# A nanobody against a Chryseobacterium NUMOD4 domain-containing protein

The surface covered in this work was a patch of strands and loops on a NUMOD4 domain-containing protein from Chryseobacterium, where aromatic and aliphatic side chains lay among many charged ones. The binder was a 125-residue nanobody, numbered sequentially rather than by an antibody scheme. All structures and binding outcomes came from computer prediction, not from the lab.

Target sequence, possibly a single domain: MNLPPDIKDQYVRDVLCNTSLQDLPEEEWKLVENFENYAISNYGRLKSLERWTFLPNKTKGKKEPELIMKLILVTQFNQYLQRNFYQIHCSLSSEGKKYRKSIARLVYYHFVEKFDFDDRNILISCNDDNTFHVHYTNLEKITSSEKRLKTFRLNRARNRDFIYKQPVSQYTVEGNWVADFESMYDA

Starting nanobody: EVQLVESGGGLVQPGGSLRLSCAASGVTGRIISGGWFRQAPGKGREFVATHYSSGSSGRTNYADSVKGRFTISRDNAGNSVYLQMNSLRAEDTAVYYCLFMLESSGGSFKVKSYWGQGTQVTVSS

Modelled complex:
């Protein structure tokens, strides 16, 4: 629904854009840690749970229904490959504040293995290098150093000297850029 | 069948204290949160306090009008939630309702809300 019309991936249509409350085959849900109003599925769908909310200027609560949340497509253009790279994010609310979270990180954390969620040196990579495929069986945990090494091996014919000279002190920001680039390369 | 029973209401003088209890029975899933709402005569039902038990390490929220005077707590073993009300004021007079948010058992994760029948709190000089 917030998709560019040229996105034709079947997982995007059947899963990520599927707002039906009916479970997908073998779909499991877990409460998002520290966000008690949300559940994440092993497919990467996000559910807003039934709850009561309060408007600041009213004394009367409002019942919010259960619904499947729309996800956020993050697009980054890579000038060297002349390609768009994609990540799937969500917006979670807690105590009146909004938090942007990676769906792949949420799925991995809840269905594969807990990790320090705030450690930006930890990246979640898709095994098939397709960043739309956020199903828990298609995710692996890697470090920024491991991602840079994979990128160097994949890009040595194109940009070997450039990769060697990139600043290491910017792991989290460049790591995300490198992860997006590598994840999209073999799709 | 999930049933919620409030207790501990009554008549109290300004500056007094009361402790409300809400016991849940027939619970087949995990209790995600417990909370309290109140309704004064001629007014809508308003939020008082909530306690989130899952993943939030006992995260609590209070209405501004009760912060520092009321304390919500929970007994996980008894499926009960409590509201300690101190320094009561006339404007705290209301019917107090407990609200539980329960995770349903089964393959699909769903949360349902359940209300108690209410307990009267009257603060009168």
């Amino acid at each position: 629904m917030n998709l560019p019309p040229d996105i034709k991936d079947q997982y995007v249509r059947d899963v990520l854009c599927n707002t039906s409350l009916q479970d997908l085959p073998e779909e499991e849900w877990k409460l998002v840690e520290n966000f008690e109003n949300y559940a994440i599925s092993n497919y990467g769908r996000l559910k807003s749970l039934e709850r009561w909310t309060f408007l600041p200027n009213k004394t009367k609560g409002k019942k919010e229904p259960e619904l499947i949340m729309k996800l956020i497509l993050v697009t980054q253009f890579n000038q060297y490959l002349q390609r768009n790279f994609y990540q799937i994010h969500c917006s979670l609310s807690s105590e009146g504040k909004k938090y942007r979270k990676s769906i792949a990180r949420l799925v991995y954390y809840h269905f594969v293995e807990k990790f320090d969620f705030d450690d930006r040196n930890i990246l979640i990579s898709c095994n098939d290098d397709n960043t739309f495929h956020v199903h828990y069986t298609n995710l692996e945990k890697i470090t920024s150093s491991e991602k840079r090494l994979k990128t160097f091996r994949l890009n040595r014919a194109r940009n070997r000297d450039f990769i060697y000279k990139q600043p290491v002190s910017q792991y989290t920001v460049e790591g995300n850029w490198v992860a997006d680039f590598e994840s999209m390369y073999d799709a | 069948e999930v049933q919620l029973v409030e207790s501990g209401g009554g008549l109290v003088q300004p500056g007094g204290s009361l402790r409300l209890s809400c016991a849940a029975s027939g619970v087949t899933g995990r209790i995600i949160s417990g909370g309290w709402f109140r309704q004064a005569p001629g007014k809508g039902r308003e939020f008082v306090a909530t306690h989130y038990s899952s993943g939030s390490s006992g995260r609590t929220n209070y209405a501004d009008s009760v912060k520092g005077r009321f304390t919500i707590s929970r007994d996980n073993a008894g499926n009960s939630v409590y509201l300690q009300m101190n320094s009561l004021r006339a404007e705290d007079t209301a019917v107090y309702y407990c609200l539980f948010m329960l995770e349903s058992s089964g393959g699909s994760f769903k949360v349902k809300s359940y209300w108690g029948q209410g307990t009267q709190v009257t603060v009168s000089s």

The starting design, which could not be placed reliably on the target, served as the first lead.

## 1. K110L

This change replaced the binder's CDR3 Lys110, which had no dependable contacts, with an uncharged leucine. In a word, the prediction was worse. The pose remained uncertain, leaving no structural explanation.

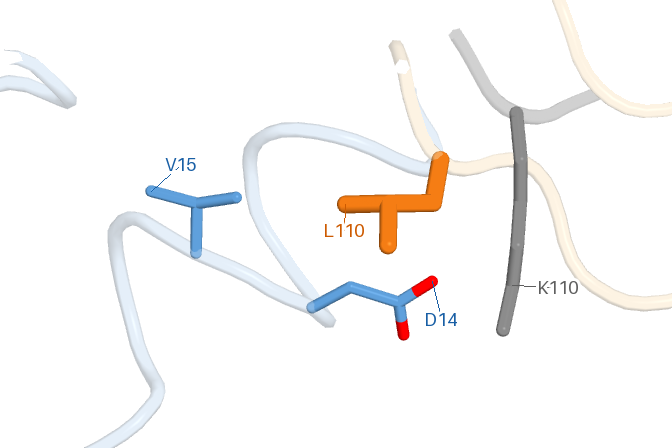
K110L near target Asp14 and Val15, with the old binder overlaid on the new pose; close-ups show old side chains gray, new ones orange and target residues blue. Each close-up shows one of several predicted models, with close polar atoms joined by dashes; a bond that most other predictions lack is treated as absent in the text.

## 2. R59W, L99A and V111I

This variant changed Arg59 in CDR2 and Leu99 and Val111 in CDR3, none with a known partner. It was probably a worse binder, according to the model. No pose settled, and the three effects could not be separated.

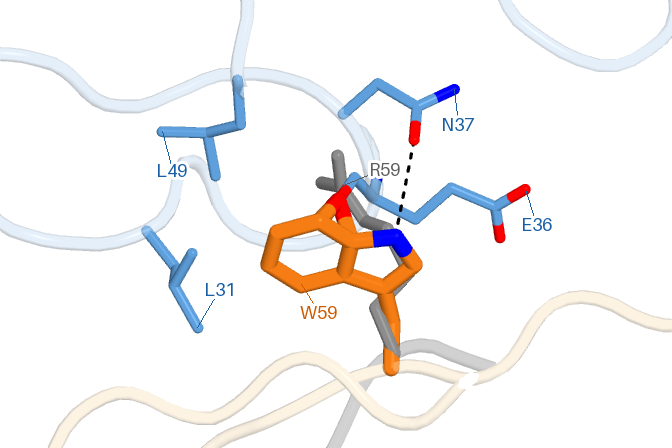
R59W near target Leu31, Glu36, Asn37 and Leu49, with the old binder overlaid.

## 3. S56G

Ser56 in CDR2, also without a known partner, became the more flexible glycine. Predicted binding came out about equal to the current lead's. Placement stayed unresolved, and the serine was kept.

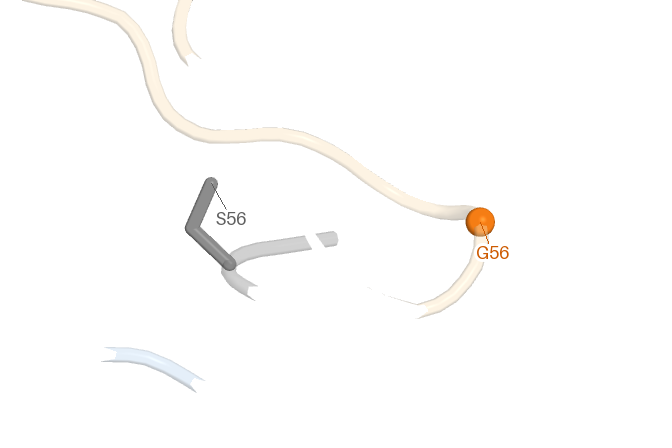
S56G with the old binder overlaid and no target residue close enough to draw.

## 4. L99G

Here CDR3 Leu99, still without reliable contacts, lost its whole side chain. The computed verdict was worse. Glycine may have loosened the loop or removed useful bulk, but the uncertain pose could confirm neither.

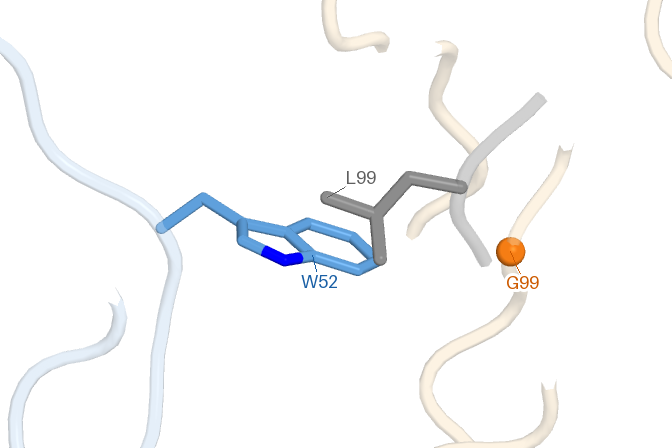
L99G with target Trp52.

## 5. K112R

Lys112 in CDR3 had no established contact, and arginine preserved its charge. The model marked this as probably neutral. Arg112 grazed target Glu50, apparently too lightly to matter, and was not adopted.

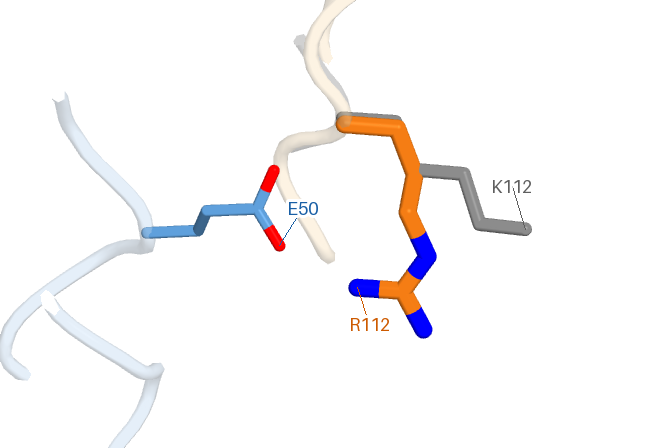
K112R with target Glu50.

## 6. S54R

Small Ser54 in CDR2, with no assignable partner, became a long, positive arginine. Binding was predicted to be weaker than for the current lead. The complex remained too uncertain to say why.

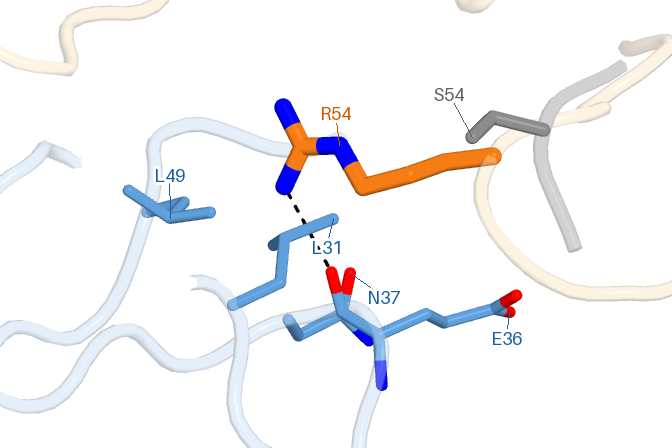
S54R near target Leu31, Glu36, Asn37 and Leu49, with the old binder overlaid.

## 7. G55S, L99M and S113A

These changes affected Gly55 in CDR2 and Leu99 and Ser113 in CDR3, all lacking trustworthy contacts. Summed up, the prediction was worse. No clear pose emerged, and no single change could be blamed.

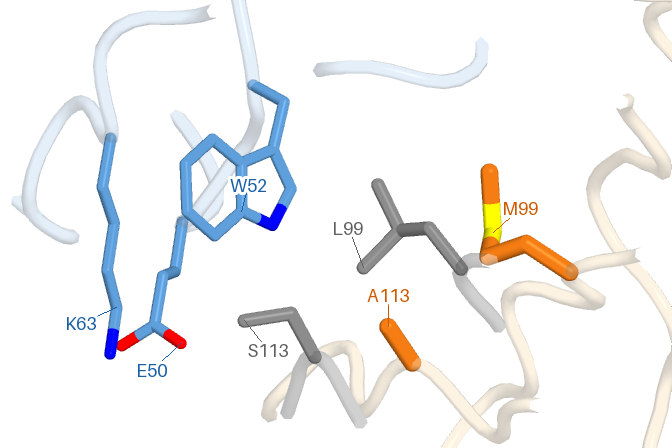
S113A and L99M with target Glu50, Trp52 and Lys63.

## 8. G55Y, L99F and S108R

Larger side chains replaced Gly55 in CDR2 and Leu99 and Ser108 in CDR3, none with defined contacts. The model suggested a poorer binder, again without a reliable placement. Every variant replacing Leu99 had now fallen short, though only L99G tested that position alone.

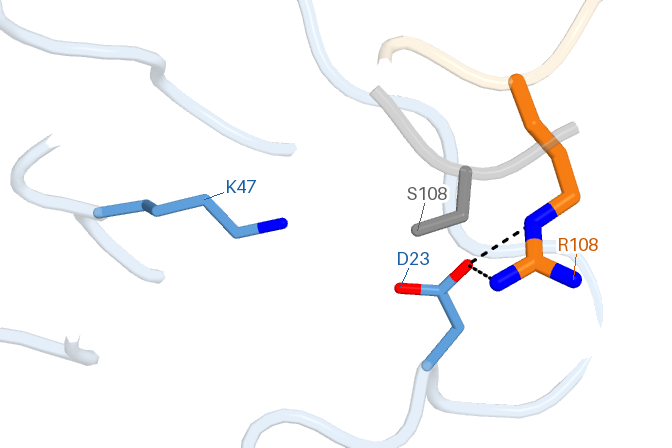
S108R with target Asp23 and Lys47.

## 9. R59D

This change reversed the charge of CDR2 Arg59, whose partners were unknown. Computed binding came out weaker, and the starting design remained the current lead. The unresolved pose offered no explanation.

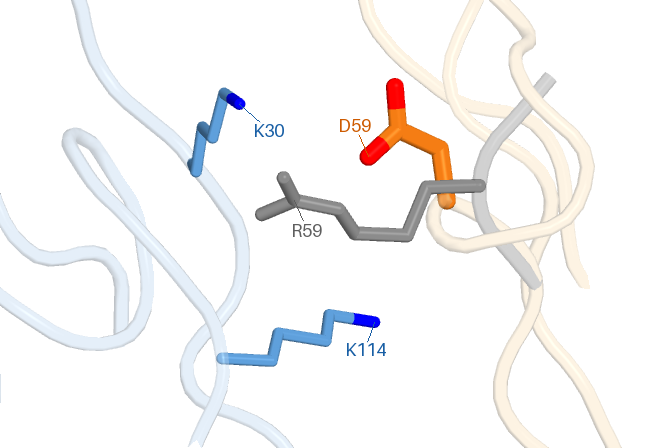
R59D near target Lys30 and Lys114, with the old binder overlaid.

## 10. F109L

Phe109 in CDR3, without a dependable contact, became a smaller hydrophobic residue. In a word, the prediction was better, and this variant became the current lead.

The nanobody now had a credible pose. Leu109 nestled against target Trp29, Lys30, Leu31 and Leu49, with a backbone hydrogen bond to Lys47. Leucine plausibly fitted this largely nonpolar patch more easily than a rigid ring did.

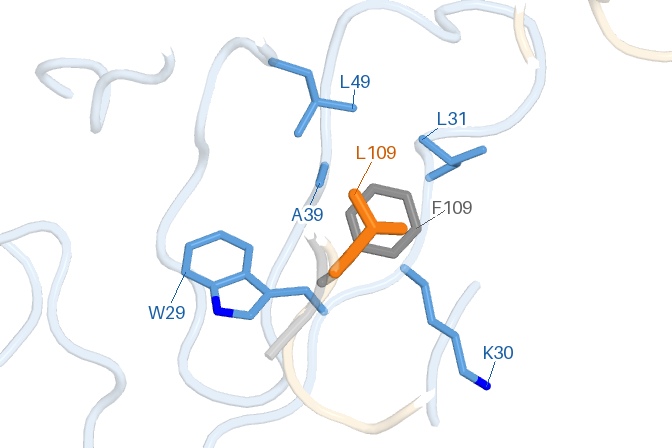
F109L with target Trp29, Lys30, Leu31, Ala39 and Leu49.

## 11. S53T

Ser53 in CDR2 brushed target Glu36, and threonine added a methyl group. The change was modelled as probably neutral and was not kept. Thr53 held no consistent contact, suggesting that the original touch contributed little.

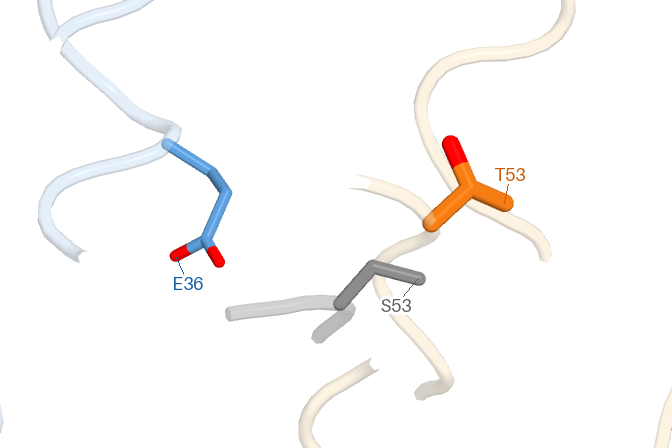
S53T with target Glu36.

## 12. V111H

Val111 in CDR3, which rested against target Leu49, became histidine. Predicted binding came out far weaker than for the current lead. The pose became uncertain again, probably because a larger, polar ring suited this hydrophobic contact poorly.

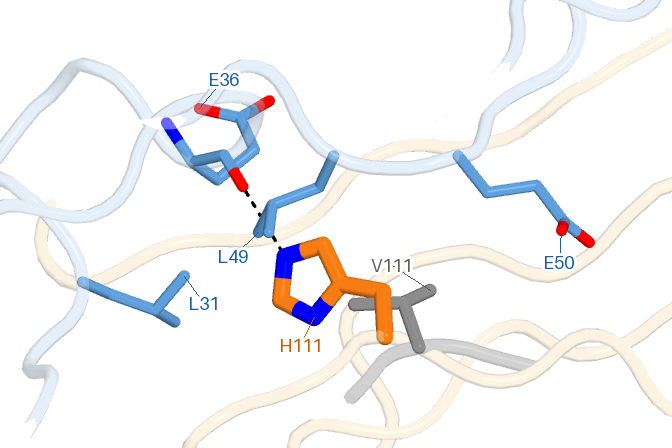
V111H with target Leu31, Glu36, Leu49 and Glu50.

## 13. G55S

Gly55 in CDR2, which lightly touched target Glu36, became serine, this time alone. The computed verdict was better, making this the current lead.

Ser55 also only skimmed Glu36, so contacts did not explain the gain; serine may have steadied the loop. Its appearance in variant 7 had come with two other changes and without Leu109.

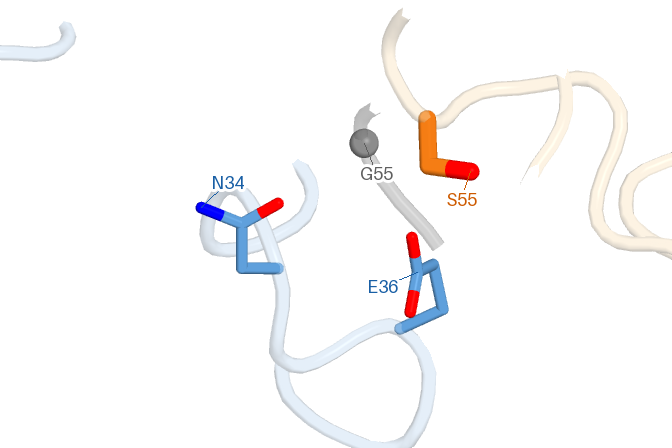
G55S with target Asn34 and Glu36.

## 14. I32R, S33Q and G107R

In CDR1, Ile32 lay against target Leu31, while Ser33 had no lasting contact; neither did Gly107 in CDR3. The variant was predicted to be a better binder, and all three changes were carried forward.

Arg32 hydrogen-bonded to target Asn37 and the backbone of Glu36, and Gln33 to the backbone of Trp52. Arg107 formed a salt bridge with Glu26, lay against Glu28 and made a backbone-to-backbone hydrogen bond with Trp29.

The pose also shifted. Framework Phe37 met target Trp52, while framework Phe47 met Phe54 and bonded backbone to backbone with Thr59. Binder Arg45 left Phe54, Arg59 lost its salt bridge to Glu36, and Ser113 lost its hydrogen bond to Trp52. Long hydrogen-bond donors plausibly suited these acidic, polar loops, but no individual change could take the credit.

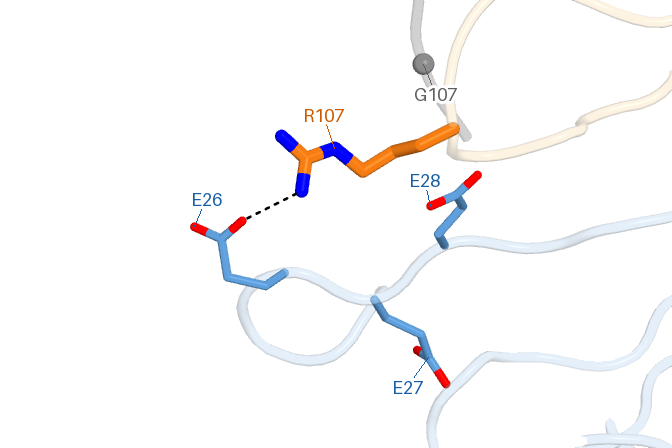
G107R with target Glu26, Glu27 and Glu28.

## 15. S113E

Ser113 in CDR3, only just reaching target Glu50 and Lys63, became glutamate. Modelled binding came out stronger, and the variant became the current lead.

Glu113 formed a salt bridge with Lys63 and a hydrogen bond to Trp52. These apparently outweighed the repulsion expected from nearby Glu50.

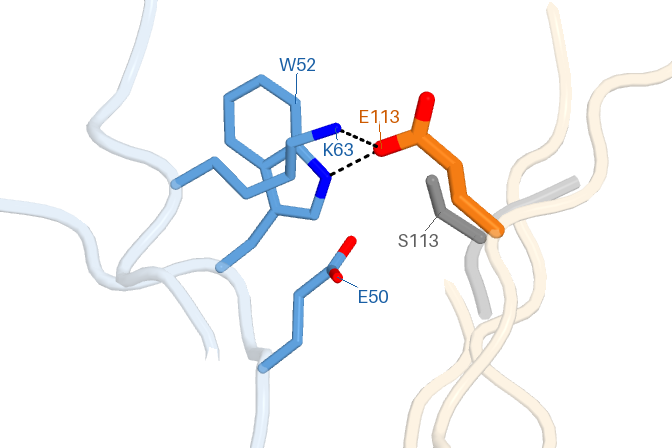
S113E with target Glu50, Trp52 and Lys63.

## 16. V111L

Val111 in CDR3, now lying against target Leu49 and Glu50, was lengthened by one carbon. In a word, the prediction was worse, so valine stayed.

Leu111 kept only the Leu49 contact. Binder Arg59 gained contact with target Glu95, and Trp115 with Trp52. However, Arg32 lost its bond to Asn37, Leu109 left Leu49, and Lys110 no longer leaned on Glu66. As with histidine, the likely problem was a side chain too large for the space.

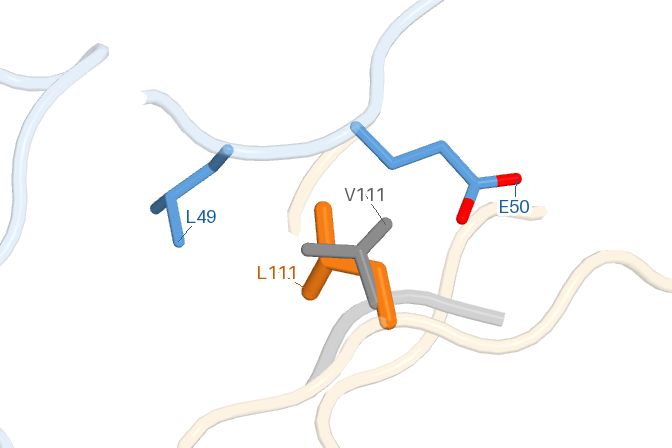
V111L with target Leu49 and Glu50.

## The resulting design

Variant 15 was the best overall, carrying I32R, S33Q, G55S, G107R, F109L and S113E. It had a confidently modelled interface and was predicted to bind far better than the start.

Final nanobody: EVQLVESGGGLVQPGGSLRLSCAASGVTGRIRQGGWFRQAPGKGREFVATHYSSSSSGRTNYADSVKGRFTISRDNAGNSVYLQMNSLRAEDTAVYYCLFMLESSGRSLKVKEYWGQGTQVTVSS

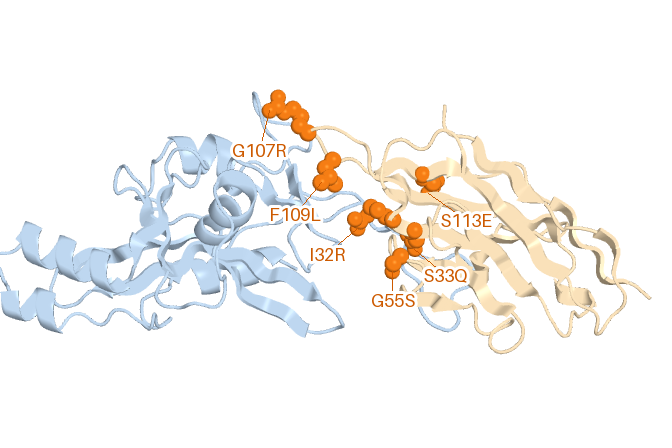
The final complex, with the target pale blue, the binder pale orange and side chains differing from the start as orange spheres.

## What this target wants

The predictions favored compact hydrophobic side chains in CDR3: leucine at 109 against target Trp29, Lys30, Leu31 and Leu49, and valine at 111 against Leu49 and Glu50. They also favored covering two target aromatics, Trp52 with binder Phe37, Leu99 and Met101, and Phe54 with Phe47, Thr50 and Asn61. Of those six positions, only 99 was varied.

Around these contacts, the models favored matched charges: binder Arg107 with target Glu26 and Glu28, Lys110 with Glu66, and Glu113 with Lys63. Like charges near 110 (target Lys47) and 113 (target Glu50) appeared tolerable. Hydrogen bonds ran from binder Arg32 and Tyr52 to target Asn37, from Gln33 to the Trp52 backbone, and from Ser108 to Asp23. Arg32, Gln33 and Arg107 were supported only as a set, and serine at 55 was preferred without a clear contact to explain it.

The predictions argued most clearly against histidine or leucine at 111 and a return to phenylalanine at 109. K110L, L99G, S54R and R59D were also disfavored, though on the weaker evidence of uncertain poses.